The starting design is a nanobody directed at an XRE-family helix-turn-helix transcriptional regulator from Methylobacteriaceae.

Target sequence: MTPDDFKAWRLALGFSQQEAADRLGVSRGSVENYERGHRREDHRPVEIPLPIERSCQAVALEEADKRGDVKLLTGELKARVLRMSELLRERKVKA

Starting nanobody: QVQLQESGGGLVQPGGSLRLSCAASGTSFSSNYLGWYRQAPGKERELVASILSDGTKRYAESVEGRFTISRDNVKNTLYLQMNSLKPEDTAMYYCRDIDGDSWGQGTQVTVSS

In silico complex, binder last:
Amino acid sequence: MTPDDFKAWRLALGFSQQEAADRLGVSRGSVENYERGHRREDHRPVEIPLPIERSCQAVALEEADKRGDVKLLTGELKARVLRMSELLRERKVKA
Amino acid sequence: QVQLQESGGGLVQPGGSLRLSCAASGTSFSSNYLGWYRQAPGKERELVASILSDGTKRYAESVEGRFTISRDNVKNTLYLQMNSLKPEDTAMYYCRDIDGDSWGQGTQVTVSS
């Protein structure tokens, strides 16, 4: 997950940086670093941890469900949801 | 700090149109990510439309094809053109500077059958 991907996720949901931080269980400063790609103080690179990437996906799924807005599902998450939807439909038809 | 004032709400019949305006003061919109939100009674506030600084627009599925967001950086004004209005569009509509965490006071839109 790149800094640009993170920012696109946040803005697609309509979240401020503080709202995104609250939903991910991190500080606002962490969100700022994720979107910048490095720490402001010492310019050391910041990578978005895999757990944070997974949390972004979970939040996007939750919001898509709550709002009834499947456009919030993108990339691998969208492909997975489509595949699972087909599997659930097939089991229901056979039952 | 951006200060926001909505206008253009009102009572309208189903199928009608309204144009909401959001005037900004204090700073320019030109570098901000802007959005329109709405809150119906008993519901959470929801994102309706957003526009990025590069002009990219995004819409909630419930309003896509009926609503158009736009901005005028010279007038520091954000617009929401609402067409084919339905009773379920009845809500308080808020303008927001998303990155600045600034909200307008809201303007009421009522679509009465």

All structures and binding effects here are computed, not measured. Numbering is sequential along each chain and follows no antibody scheme.

The nanobody sits against a target helix and the loop after it. Its Tyr33 and Leu52 rest against target Leu11, and Arg58 against Ala12. Tyr37 and Arg96 hydrogen-bond to the backbone of target Gly14, while Arg96 and Asp99 form salt bridges with target Glu19 and Arg10, respectively. At a second patch, the binder's Glu44 pairs with target Lys66, Glu61 lies against the like-charged Asp69, and Glu64 and the Tyr59 backbone engage Lys71.

## Round 1: positions 33, 34 and 58

Tyr33 to His and Leu34 to Thr in CDR1, with Arg58 to Asn in CDR2, make predicted binding much stronger. His33 keeps target Leu11 and also reaches Lys7, Asn58 gives up Ala12, and position 34 still has no steady contact. Binder Asp101 meets target Ser16, while Asp99 loses its salt bridge. No single change can take the credit, and together they become the parent sequence.

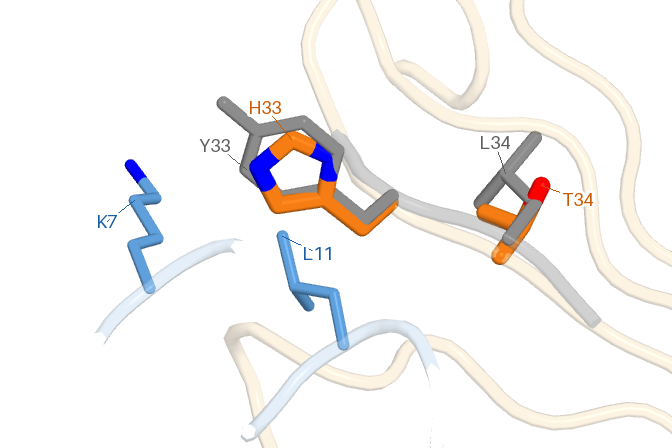
Tyr33 to His and Leu34 to Thr near target Lys7 and Leu11, with old side chains gray, new ones orange and target residues blue. Throughout, dashed lines are the polar contacts of just the one model drawn; the description keeps to bonds found in a majority of the models.

## Round 2: position 58

With Asn58 to Gln, predicted affinity falls sharply. The longer amide hydrogen-bonds to the backbone of target Leu11, where Asn had no steady contact. That gain does not explain the loss, and Asn stays.

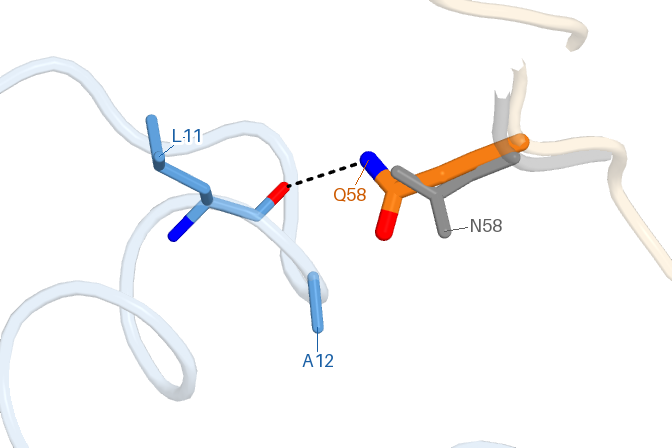
Asn58 to Gln beside target Leu11 and Ala12.

## Round 3: positions 28 and 59

Ser28 to Thr in CDR1 and Tyr59 to Phe in CDR2 raise predicted affinity. Position 28 remains without a steady contact, and position 59 holds target Lys71 through its backbone, which needs no hydroxyl. Binder Leu47 now meets target Gly14 and Asp99 regains Arg10, though Asp101 leaves Ser16. The benefit may be indirect, and both changes carry forward.

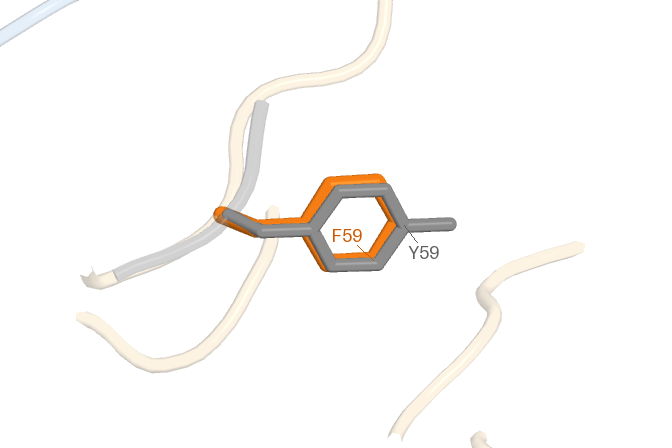
Tyr59 to Phe, with no target residue near enough to draw.

## Round 4: position 58

Asn58 to Gln, now in the updated parent sequence, makes predicted binding much weaker. Asn grazes target Leu11, and Gln grazes Ala12 too, but binder His33 loses target Lys7 and Leu47 loses Gly14. The extra methylene may disturb the neighbouring fit.

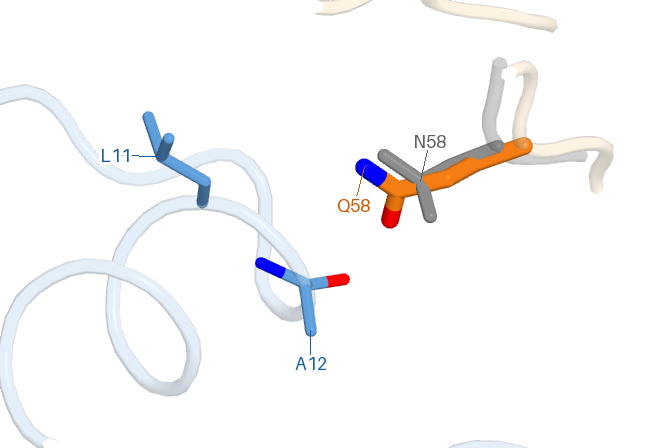
Asn58 to Gln with target Leu11 and Ala12.

## Round 5: position 101

Changing Asp101 to Arg in CDR3 causes a large fall in predicted affinity. Asp lies near the like-charged target Glu19, so reversing its charge looks attractive, yet the variant cannot be placed reliably. Arg may be too long here, or may repel the binder's own Arg96.

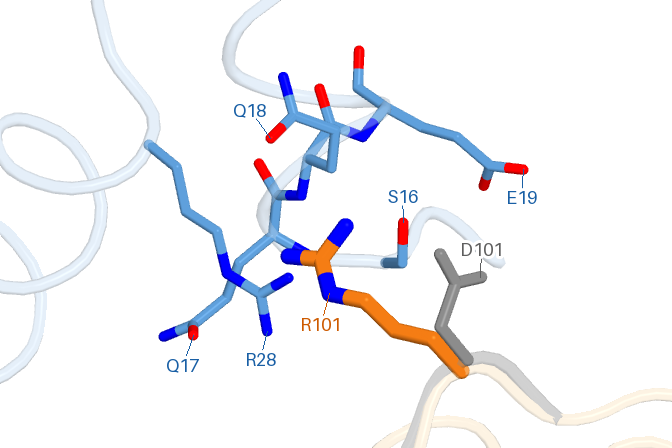
Asp101 to Arg, overlaid on the parent pose, near target Ser16, Gln18 and Glu19.

## Round 6: position 33

Predicted binding is stronger with His33 to Asn. The smaller residue keeps target Leu11 but lets go of Lys7, and binder Leu47 leaves Gly14. A compact polar side chain may sit more comfortably against this helix, even with less contact. Asn33 joins the parent sequence.

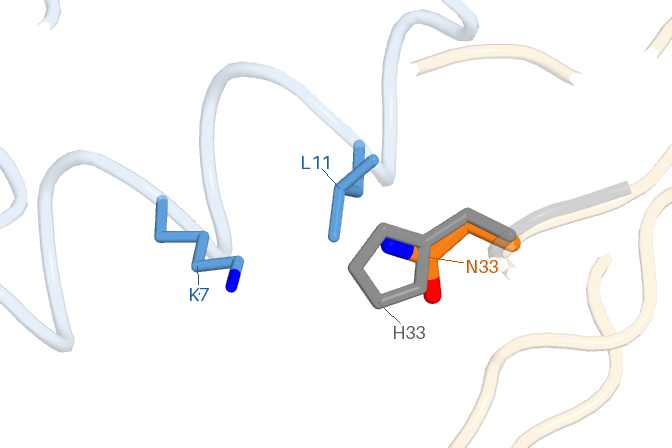
His33 to Asn beside target Lys7 and Leu11.

## Round 7: position 29

Phe29 to Leu in CDR1 leaves predicted affinity essentially unchanged. Neither hydrophobic side chain makes steady contact with the target, and Phe is kept.

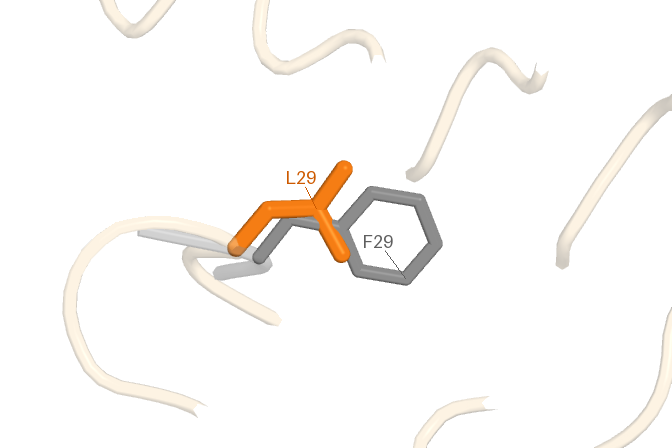
Phe29 to Leu, with no target residue within drawing range.

## Round 8: position 52

Leu52 to Met in CDR2 weakens predicted binding. Both lie against target Leu11, so the contacts do not separate them. Branched Leu, which stays, may fit that hydrophobic surface better than flexible Met.

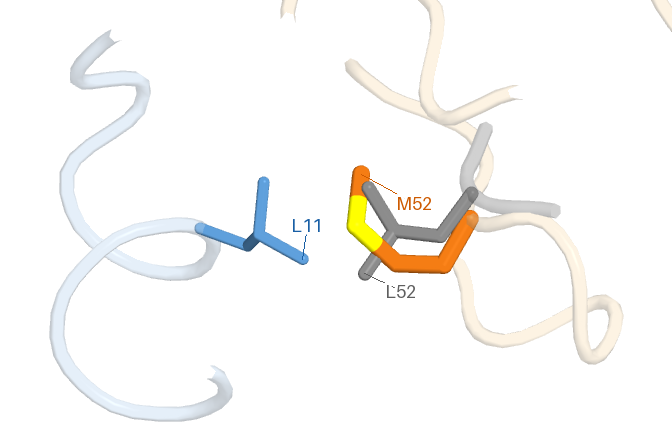
Leu52 to Met against target Leu11.

## Round 9: position 96

Predicted affinity drops steeply with Arg96 to Trp in CDR3. Arg links the backbone of target Gly14 to the Glu19 carboxylate, and a bulky neutral ring cannot supply that salt bridge. No dependable pose emerges.

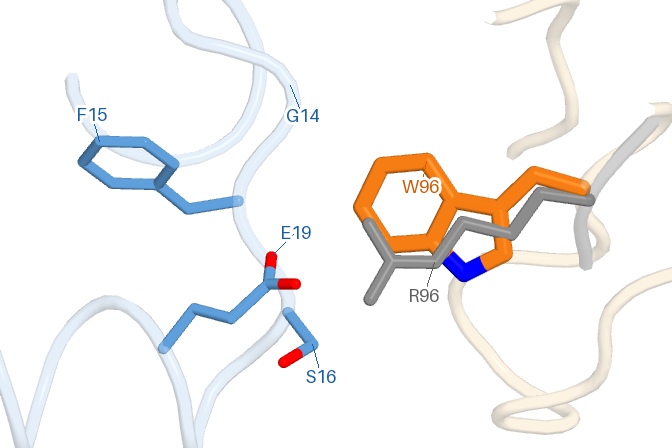
Arg96 to Trp, overlaid on the parent pose, with target Gly14, Phe15, Ser16 and Glu19.

## Round 10: position 96

Arg96 to Gln makes predicted binding far weaker. Gln can donate hydrogen bonds but is shorter and has no charge for target Glu19. The pose is uncertain, suggesting that polarity alone is not enough.

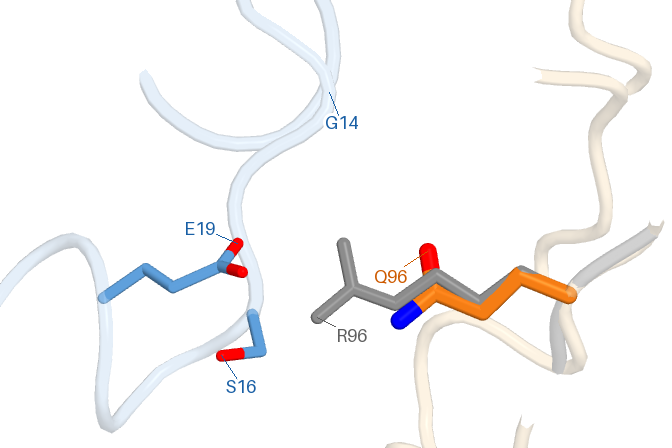
Arg96 to Gln, overlaid on the parent pose, near target Gly14, Ser16 and Glu19.

## Round 11: position 33

For Asn33 to Phe, predicted affinity falls a long way. A hydrophobic ring might seem a natural partner for target Leu11, which Asn touches, but the complex has no reliable arrangement. The larger, wholly nonpolar side chain may fit poorly here.

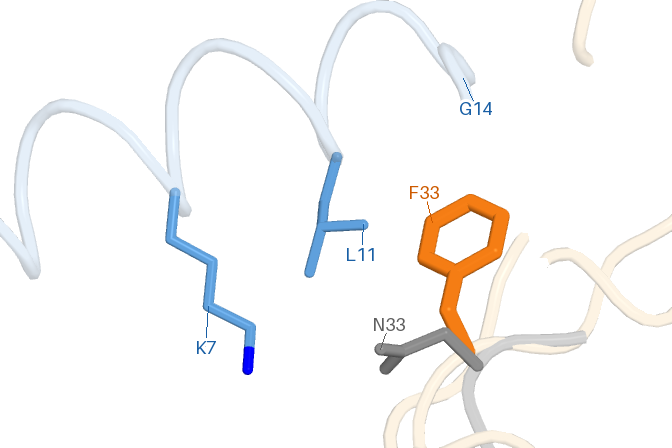
Asn33 to Phe near target Lys7, Leu11 and Gly14.

## Round 12: positions 58 and 59

Asn58 to Ser with Phe59 to Val gives weaker predicted binding. Ser loses the light touch on target Leu11, while Val keeps the backbone bond to Lys71. Binder Tyr37 and Leu47 settle against target Gly14, and Glu61 gains a backbone hydrogen bond to Asp69. These gains leave the decline unexplained, and neither change is kept.

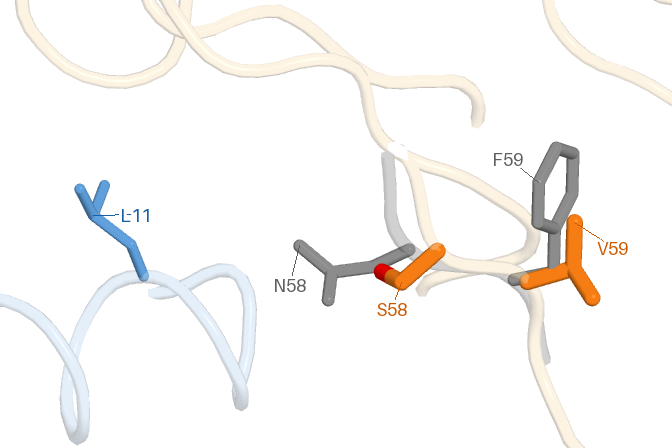
Asn58 to Ser and Phe59 to Val, with target Leu11.

## Round 13: positions 33, 59 and 98

Together, Asn33 to Ser, Phe59 to Ile and Ile98 to Ala lower predicted affinity greatly. In the parent sequence, Ile98 in CDR3 brushes target Arg10, Leu11, Phe15 and Ser16. Shrinking it and Asn33 could leave a gap, but with the pose unresolved the cause remains open.

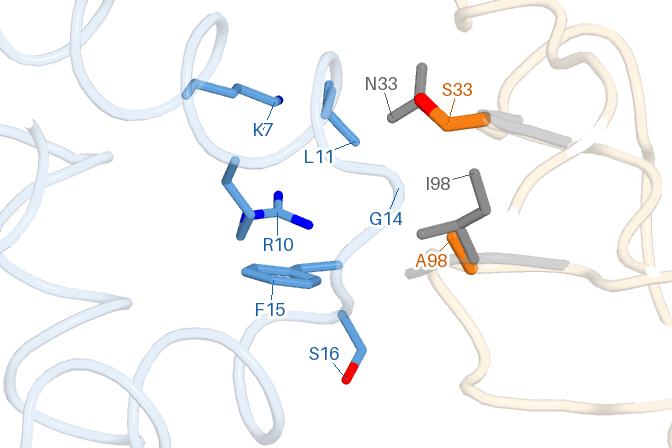
Ile98 to Ala and Asn33 to Ser, overlaid on the parent pose, near target Arg10, Leu11, Phe15 and Ser16.

## Round 14: positions 33, 59 and 96

Predicted binding is much weaker after Asn33 to Trp, Phe59 to Met and Arg96 to Lys. The variant has no trustworthy pose. Trp adds bulk beside target Leu11, and Lys keeps the charge but lacks the guanidinium that can span target Gly14 and Glu19. Any of the changes could contribute.

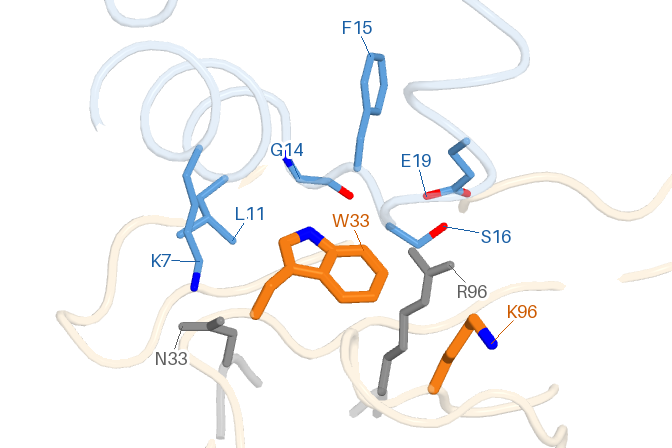
Asn33 to Trp and Arg96 to Lys, with target Leu11, Gly14 and Glu19.

## Round 15: positions 28, 58 and 59

Thr28 to Ile, Asn58 to Lys and Phe59 to Tyr reduce predicted affinity. Position 28 still lacks a steady contact, Lys58 skims target Ala12 instead of Leu11, and Tyr59 keeps the backbone bond to Lys71. Binder Glu61 gains a backbone bond to target Asp69, while Asp99 loses Arg10. The effects cannot be separated, and the parent sequence stands.

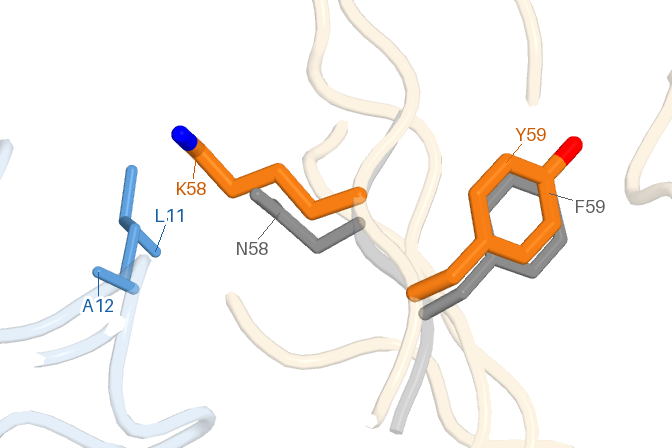
Asn58 to Lys and Phe59 to Tyr, with target Leu11 and Ala12.

## Round 16: position 100

Gly100 to Lys in CDR3 strengthens predicted binding. Neither residue holds the target steadily, but neighbouring Asp101 gains a hydrogen bond to target Ser16 as Asp99 loses Arg10. Replacing flexible Gly may reshape the loop, or the positive charge may offset its acidic neighbours. Lys100 carries forward.

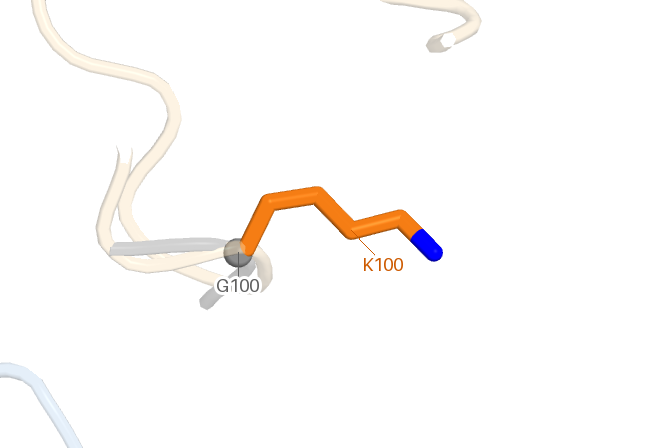
Gly100 to Lys, with no target residue close enough to show.

## Round 17: positions 33 and 98

With Asn33 to Tyr and Ile98 to Pro, predicted affinity falls heavily. Both original residues touch target Leu11, and the variant cannot be positioned with confidence. Pro may distort CDR3 and Tyr may crowd the helix, although the starting design does accommodate Tyr33.

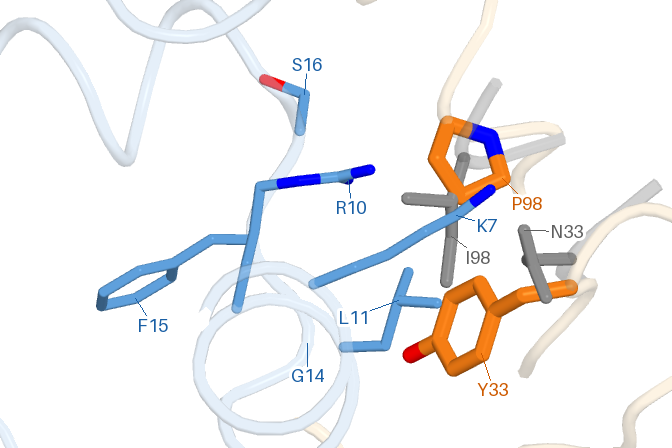
Asn33 to Tyr and Ile98 to Pro, overlaid on the parent pose, near target Lys7, Arg10, Leu11 and Phe15.

## Round 18: positions 52 and 58

Leu52 to Phe and Asn58 to His leave predicted binding weaker. Phe still meets target Leu11, while His trades a faint contact there for glancing ones with Asp69, Lys71 and Leu72, keeping Ala12. Either ring may fit less well than the residue it replaces.

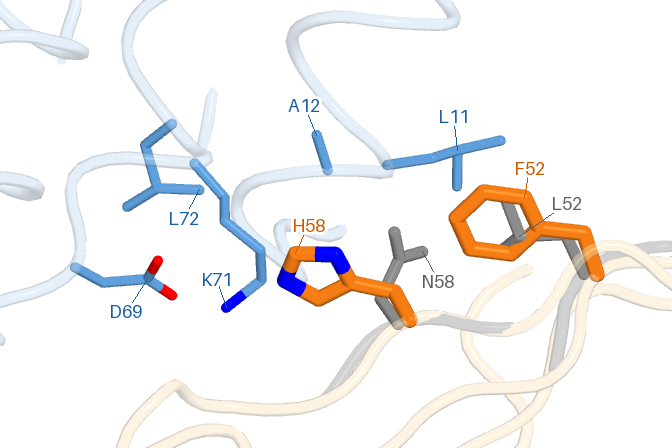
Leu52 to Phe and Asn58 to His, with target Leu11, Ala12, Asp69, Lys71 and Leu72.

## Round 19: position 96

Arg96 to Leu brings a steep fall in predicted affinity. Leu's side chain can neither hydrogen-bond to target Gly14 nor pair with Glu19, and the model finds no convincing placement. Arg stays.

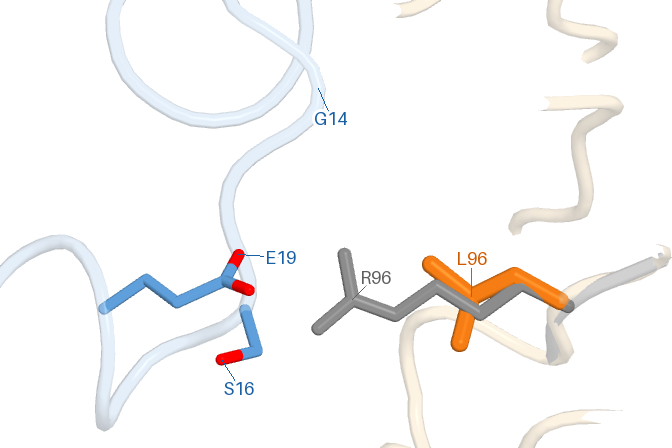
Arg96 to Leu, overlaid on the parent pose, near target Gly14, Ser16 and Glu19.

## What the target wants

The best design is the one from round 16, carrying Thr28, Asn33, Thr34, Asn58, Phe59 and Lys100. Its interface is modelled with confidence, and its predicted binding is much stronger than at the start.

Final nanobody: QVQLQESGGGLVQPGGSLRLSCAASGTTFSSNNTGWYRQAPGKERELVASILSDGTKNFAESVEGRFTISRDNVKNTLYLQMNSLKPEDTAMYYCRDIDKDSWGQGTQVTVSS

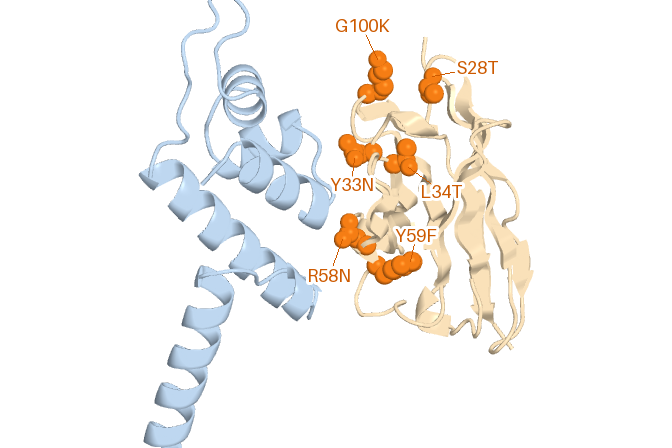
The final complex, with the target pale blue, the binder pale orange and side chains that differ from the start as orange spheres.

The predictions favor Arg at binder position 96, joining target Gly14 and Glu19; every variant without it loses a reliable pose. Around target Leu11 they favor compact Asn33, branched Leu52 and Asn58 at the edge. In CDR3 they favor Lys100, probably acting indirectly, and Asp101, which bonds to target Ser16.

The binder's framework supplies Tyr37 and Leu47 at target Gly14, Glu44 at Lys66, and Glu61 and Glu64 at Lys71, though none is varied here. Phe59 also holds target Lys71, through its backbone.

The predictions argue against Phe at binder position 33, Met at 52, Gln at 58 and Arg at 101. Other rings at 33 and replacements of Ile98 also fare badly, but are tested only in combination. An added contact alone is a poor guide to predicted affinity on this surface.